The starting design is a nanobody that rests its CDR2 against a helical face of a bacterial DUF3630 family protein, while CDR3 and the framework reach an adjoining loop.

Target: MKPSNRLEIDTLDNEWRDKDSVMLHACFQILKDCVNKERLLDGYTDWESDEKHRNAKAEIEFLYHWWISYSKPAEADFDNYELENEMLVRLINVRWALWT

Starting nanobody: QVQLVESGGGLVQPGGSLRLSCVASGFTFNDNTATAMGWFRQAPGKEREGLSRIFTFGETVTSYSDSVKGRFTISRDNAKNTVYLQMNSLKPEDTAVYYCARLGITVNDKDEDNYWGQGTQVTVSS

Predicted starting complex, target first:
């Protein structure tokens, strides 16, 4: 059975947050769910079929691994708003590939 | 086993510079394996403070805390399995034990723990 479209953001608790932060975490949670729960990189898509697909796979892998490192609560505040915006734009540019 | 050994600490005058090294063993840095390394410090009576982070997978991404941005630079040398912290314009408030860490990630609902070195003392005093 395919999972519901309800988004559970595992990098935020249920407390109130400003929505620029919620937007960041929600967008990257969608990427995580595509990769982990829906097996985007091991599914129907032939990522080696042409350069566009090879580049999309590399970008998805980079964004996924960046996020699971960046979002881990550290004993520090390494947040970088400009970097977050850059990564969001990169996610938007690859969203055409987020289907299974 | 993951081991991290820091070196390069010492006594330096205000305005001076130091370069810390962190030699890793038990895993290998490379651009095809996700690795996040960090530098932290702890002064007596204070909580451990994060200073800088370097992430590598496909491309390198660095981050800095506001307290050191512009003065400290994190870098790596994969051939030597080493991470560096170049510290410039040092101030007495930078006096602390400096730790290298391999940063954990969250995968499949489980957090990995950070791996810590034993630390190297940096003292900034006239």
């Amino acid at each position: 059975m395919k999972p519901s479209n309800r988004l559970e953001i595992d990098t935020l608790d249920n407390e109130w947050r400003d929505k620029d932060s919620v937007m960041l975490h929600a967008c990257f949670q969608i990427l995580k769910d595509c990769v982990n729960k829906e097996r985007l990189l091991d599914g129907y898509t032939d990522w080696e079929s042409d350069e566009k697909h090879r580049n999309a796979k590399a970008e998805i892998e980079f964004l996924y691994h960046w996020w699971i490192s960046y979002s881990k609560p550290a004993e520090a505040d390494f947040d970088n708003y400009e970097l977050e915006n850059e990564m969001l734009v990169r996610l938007i540019n690859v969203r055409w590939a987020l289907w299974t | 086993q993951v081991q991290l050994v820091e070196s390069g600490g010492g006594l330096v005058q205000p305005g001076g510079s130091l370069r810390l090294s962190c030699v890793a063993s038990g895993f290998t840095f490379n651009d095809n394996t996700a690795t996040a390394m960090g530098w932290f410090r702890q002064a007596p009576g204070k909580e451990r403070e994060g200073l800088s982070r370097i992430f590598t997978f496909g491309e390198t991404v660095t981050s800095y805390s506001d307290s050191v941005k512009g003065r400290f630079t994190i870098s790596r040398d994969n051939a030597k399995n080493t991470v560096y912290l170049q510290m410039n314009s040092l101030k007495p408030e930078d006096t602390a034990v400096y730790y290298c860490a391999r940063l954990g990630i969250t995968v499949n609902d489980k957090d990995e723990d950070n791996y810590w070195g034993q630390g190297t003392q940096v003292t900034v005093s006239s």

Numbering is sequential along each chain, with no antibody scheme. The binder's F55, F57 and V61 gather around target F62, and its E59 forms a salt bridge with target R90. Framework R48 pairs with target E75, and CDR3's I105 lies against target I68 and S69.

All structures and outcomes here are computed, so experiments might show something different. Each candidate makes one or two swaps in the parent, the best design so far.

Claim: the F55L, G104Q candidate is a better binder than the parent. Agree or disagree?

Prediction: Disagree; it binds far worse. In the parent, CDR2's F55 nestles among target F62, H65, W66 and S69, while CDR3's G104 grazes target K72. The candidate cannot be placed reliably on the target, so its contacts cannot show which swap does the damage.

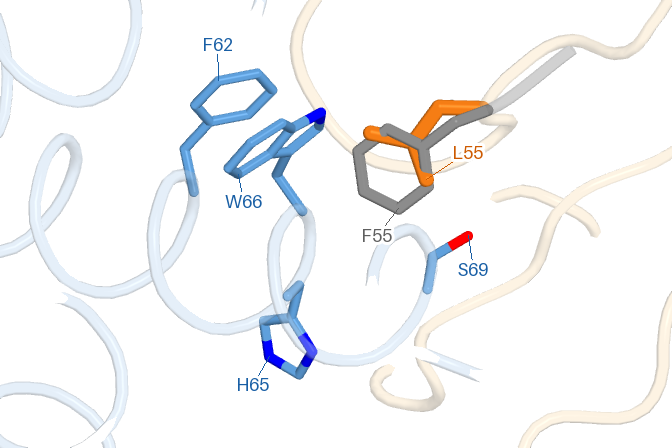
F55L is shown beside target F62, H65, W66 and S69, with the old side chain gray, the new one orange and target residues blue. Each close-up shows one of several predicted models, with close polar atoms joined by dashes; the text goes by what most predictions agree on, which may be fewer bonds.

Give me a call on E59N with G104P: keep, cut, or indifferent?

Prediction: Cut; binding worsens sharply. CDR2's E59 touches target F62 and pairs with target R90, a salt bridge that neutral asparagine cannot make. Proline may also constrain CDR3, but with no trustworthy model of this complex, both explanations are tentative.

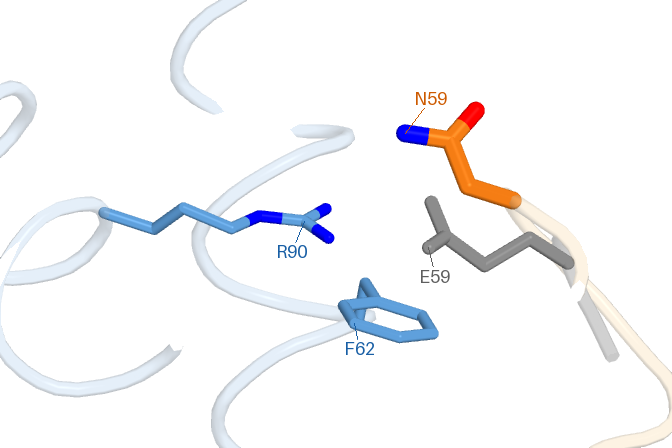
E59N appears with target F62 and R90.

Does the A34S, F55I candidate bind less or more avidly than the parent?

Prediction: Far less avidly. In CDR1, serine loses alanine's contact with target H65, which binder T35 picks up. Isoleucine keeps only target W66 from the patch that phenylalanine covers. A branched chain probably stands in poorly for a flat ring, though either swap could contribute.

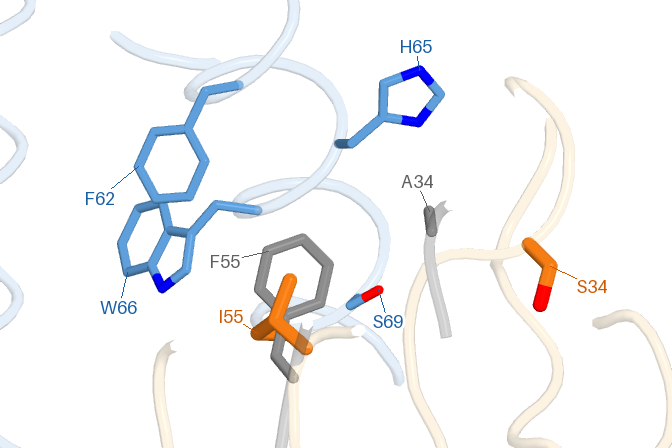
F55I and A34S are drawn with target F62, H65, W66 and S69.

Could F55W cost the binder some of its grip on the target?

Prediction: Yes, the grip loosens. Tryptophan hydrogen-bonds to the backbone of target W66 and reaches target Y70, but leaves target F62 and H65. Framework contacts shift too, suggesting that the larger ring fits this site less well.

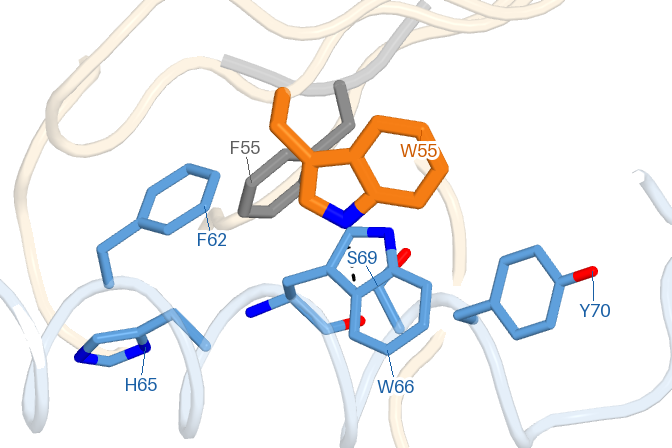
F55W is shown among target F62, H65, W66, S69 and Y70.

Should I expect A34P to boost binding?

Prediction: No, expect little change. Proline leans on target H65 just as alanine does, so either small nonpolar residue seems to serve. New contacts elsewhere bring no clear benefit, and the starting design remains the parent.

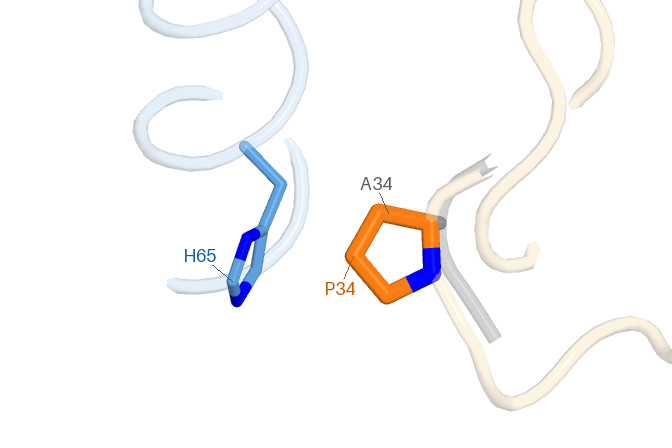
A34P appears beside target H65.

Claim: the A36N, N108D candidate is a better binder than the parent. Agree or disagree?

Prediction: Agree, it binds better. CDR1's A36 hardly reaches target S69, whereas the longer asparagine settles against it. CDR3's residue 108 only brushes the target's own N36, before and after. The fuller CDR1 contact is a plausible cause, but neither swap is tested alone. Both enter the parent.

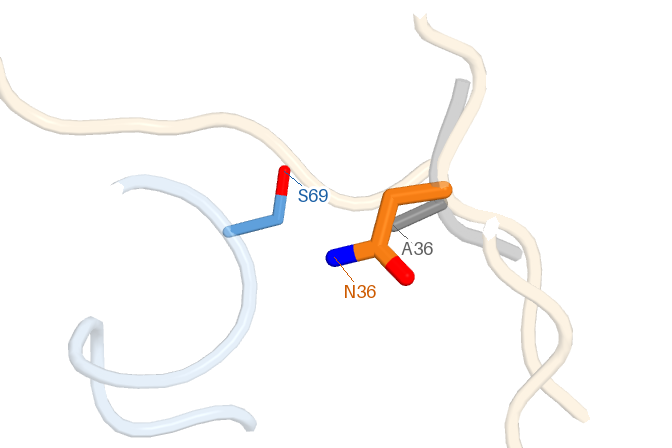
A36N is drawn next to target S69.

What is your call on G58R: keep, cut, or indifferent?

Prediction: Keep; binding improves. Glycine at this CDR2 position makes no lasting contact, while arginine forms a salt bridge with target E61. A long, positive side chain apparently suits this acidic spot on the helix. Binder V61 also gains contact with target M87, and binder S65 with target F78. R58 is carried forward.

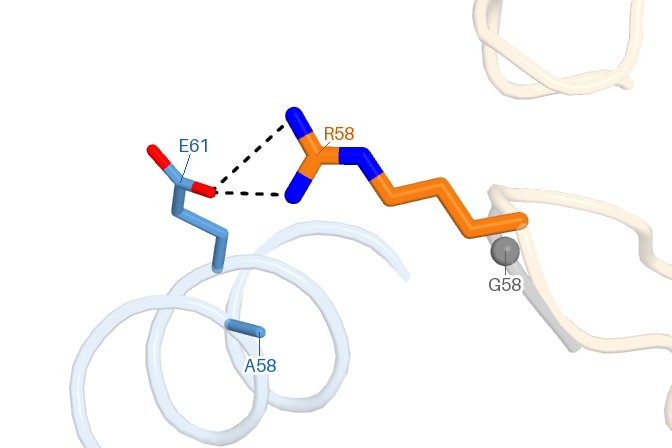
G58R is shown with target A58 and E61.

May I ask whether the R58H, V61L candidate binds less or more avidly than the parent?

Prediction: Less avidly. Histidine, shorter and mostly uncharged, loses the bridge to target E61. Nearby in CDR2, leucine retains target F62 and L83 but trades target M87 for W66. The missing charge pair is a likely cause, though the altered packing may matter too.

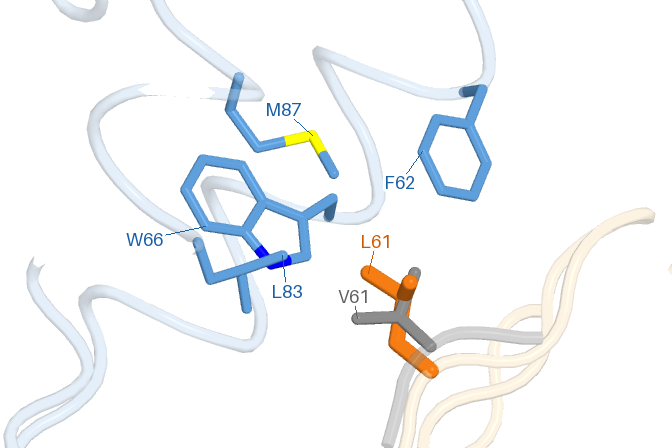
V61L appears among target F62, W66, L83 and M87.

Could G104D cost the binder some of its grip?

Prediction: No, the grip tightens. Where glycine only skims target S69 and K72, aspartate forms a salt bridge with that lysine, which probably anchors CDR3 to the target loop. Framework F40 and the backbone of binder G50 also engage target E75. D104 joins the parent.

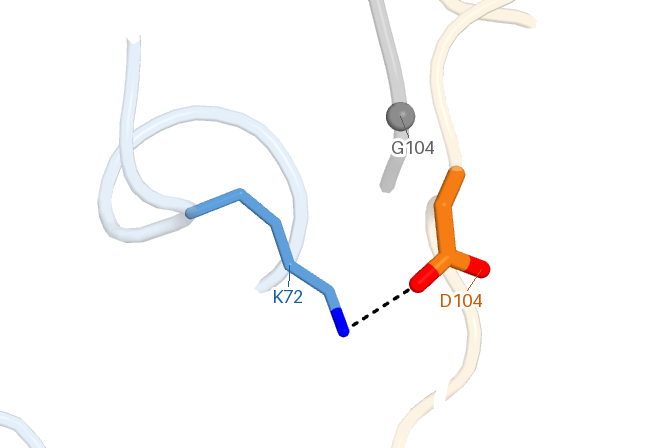
G104D is drawn beside target K72.

Should I expect N36A with R58L to boost binding?

Prediction: No, expect a decline. Alanine nearly loses touch with target S69, and leucine exchanges the bridge to target E61 for packing against target A58 and F62. Binder D104 also loses its bridge to target K72, making a backbone hydrogen bond instead. The added nonpolar contact seems too little to cover these losses.

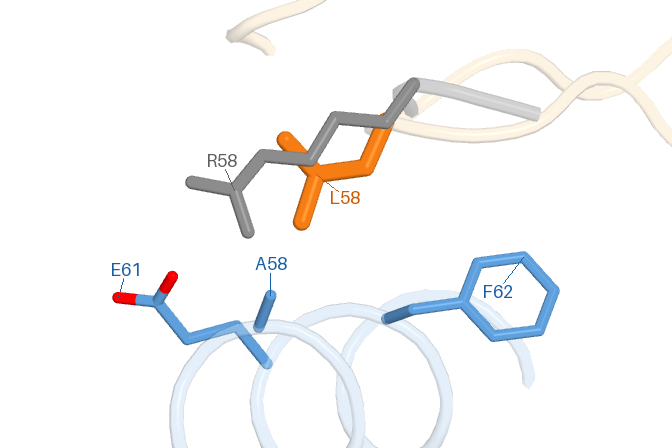
R58L is shown with target A58, E61 and F62.

Claim: the V107E candidate is a better binder than the parent. Agree or disagree?

Prediction: Disagree; it's about equal. CDR3's V107 touches target Y64 and I68, and glutamate keeps only the latter. Its carbon stem may supply enough packing while the charge faces water. The parent retains valine.

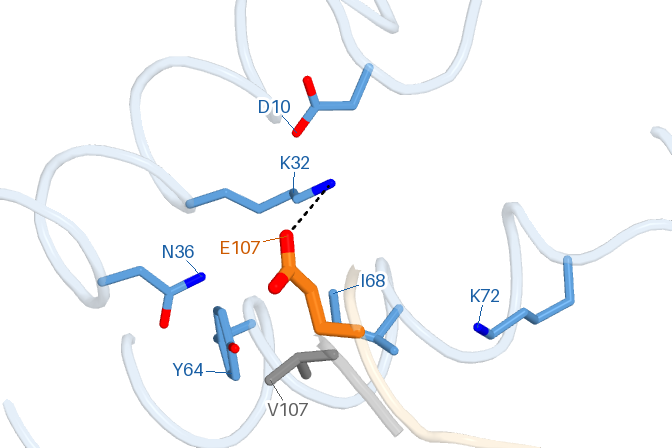
V107E appears with nearby target residues, including Y64, I68 and K72.

Give me a call on D104P: keep, cut, or indifferent?

Prediction: Cut; binding worsens. Proline still touches target K72 but cannot pair with its charge, and binder I105 slips off target S69. This single swap supports the value of the salt bridge, although proline's rigidity could also play a part.

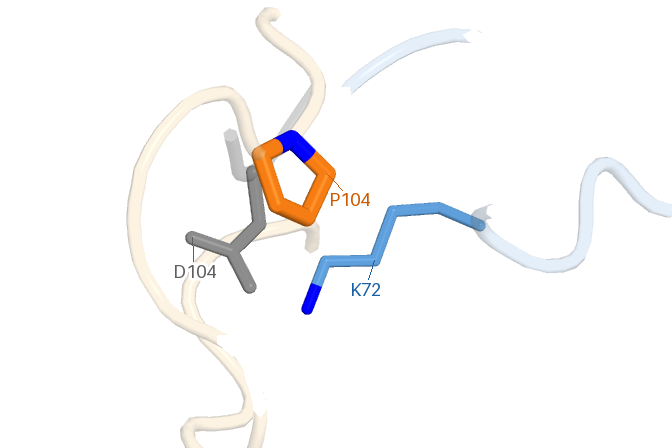
D104P is drawn next to target K72.

Would you say the R58H, T106P candidate binds less or more avidly than the parent?

Prediction: Far less avidly. Histidine again gives up target E61. In CDR3, T106's backbone hydrogen bond to target K72 gives way to simple packing, perhaps because proline lacks an amide hydrogen or reshapes the loop. Binder D104's salt bridge goes too, as does G50's bond to target E75, so the pair appears to disturb several anchors.

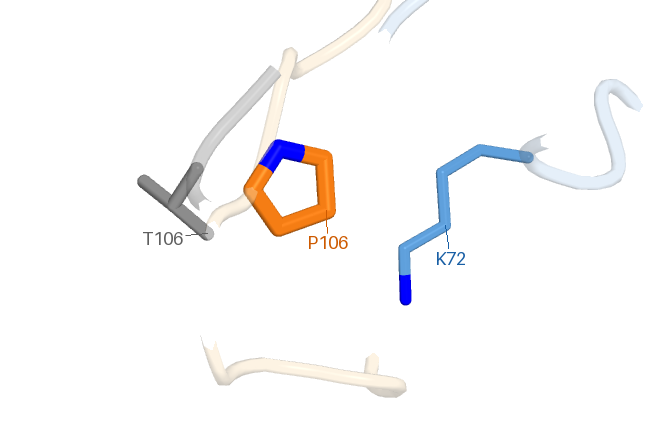
T106P is shown beside target K72.

Could N36D with F57G cost the binder some of its hold on the target?

Prediction: Yes, the hold loosens greatly. Aspartate stays against target S69 and adds a hydrogen bond to it. Glycine, however, removes the CDR2 ring that covers target E61, F62 and H65, and neighboring binder R58 loses its salt bridge. The missing ring is the likelier culprit, though the swaps are not tested separately.

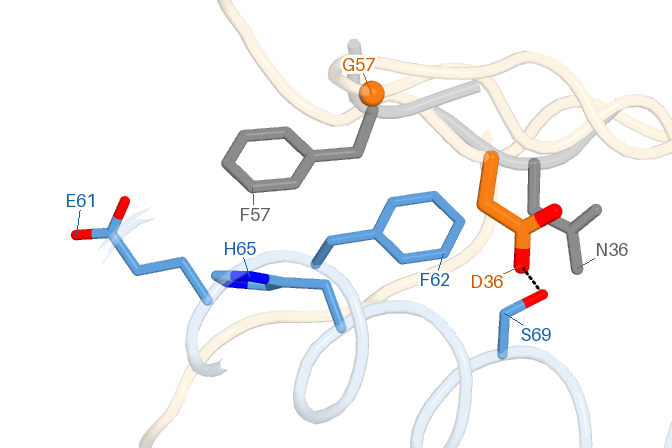
F57G and N36D appear with target E61, F62, H65 and S69.

Should I expect I105L to boost binding?

Prediction: No, expect much the same binding. In CDR3, leucine keeps isoleucine's contact with target S69 and adds target I68, just as binder V107 lets go of it. The packing seems merely redistributed, and the parent stays as it is.

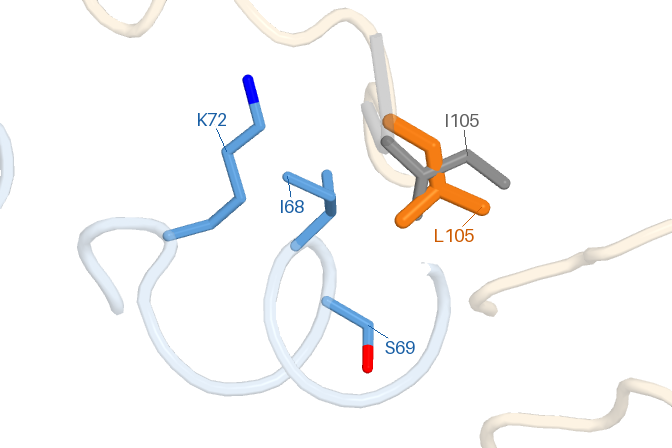
I105L is drawn with target I68, S69 and K72.

Claim: the F55W, D111H candidate is a better binder than the parent. Agree or disagree?

Prediction: Disagree; it binds worse. This time tryptophan keeps phenylalanine's partners and hydrogen-bonds to target S69. CDR3's residue 111 goes from no stable contact to grazing target K72. Yet binder N36, G50 and V61 lose their contacts with target S69, E75 and W66, respectively. The bulkier ring may unsettle the wider interface, though D111H could share the blame.

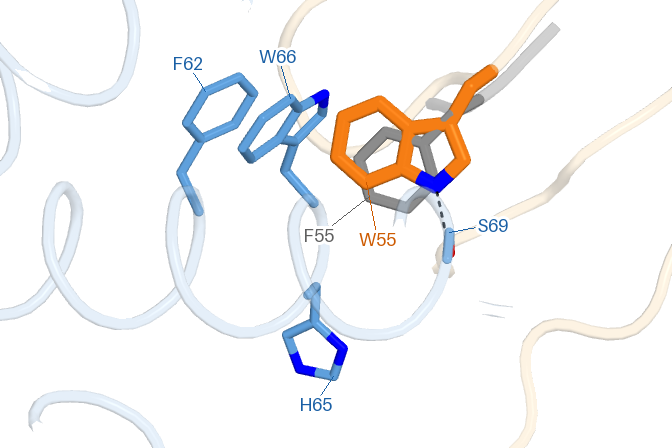
F55W is shown among target F62, H65, W66 and S69.

The best design overall carries A36N, G58R, G104D and N108D. It has a confidently modelled interface and is predicted to bind far better than the start.

Final nanobody: QVQLVESGGGLVQPGGSLRLSCVASGFTFNDNTATNMGWFRQAPGKEREGLSRIFTFRETVTSYSDSVKGRFTISRDNAKNTVYLQMNSLKPEDTAVYYCARLDITVDDKDEDNYWGQGTQVTVSS

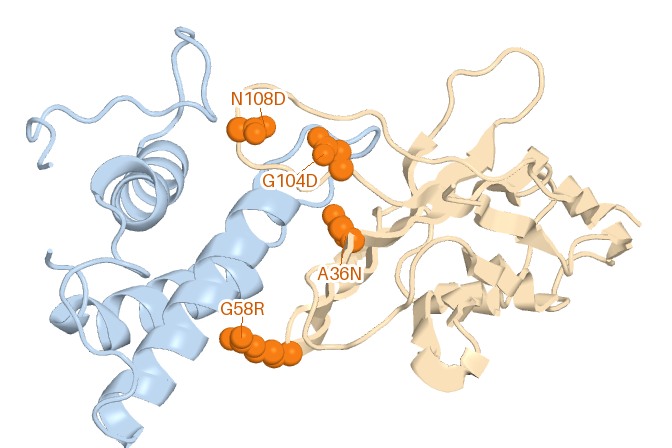
The whole final complex is shown with the target pale blue, the binder pale orange and side chains that differ from the start as orange spheres.

Against this target, the predictions favor an aromatic center flanked by complementary charges. Binder F55 and F57 cover the helix around target F62 and H65, supported by the binder's nonpolar V61. The clearest gains come from arginine at binder position 58, facing target E61, and aspartate at 104, facing target K72. Binder E59 and R48 retain their bridges to target R90 and E75, though neither is tested alone. Asparagine at binder 36 reaches target S69 and is favored in company with aspartate at 108.

The predictions tolerate A34P, I105L and V107E without rewarding them. They disfavor tryptophan at binder 55 and proline at 104. On the less direct evidence of paired swaps, they also argue against removing the binder's rings at 55 and 57, dropping its charges at 58 and 59, or placing proline at 106.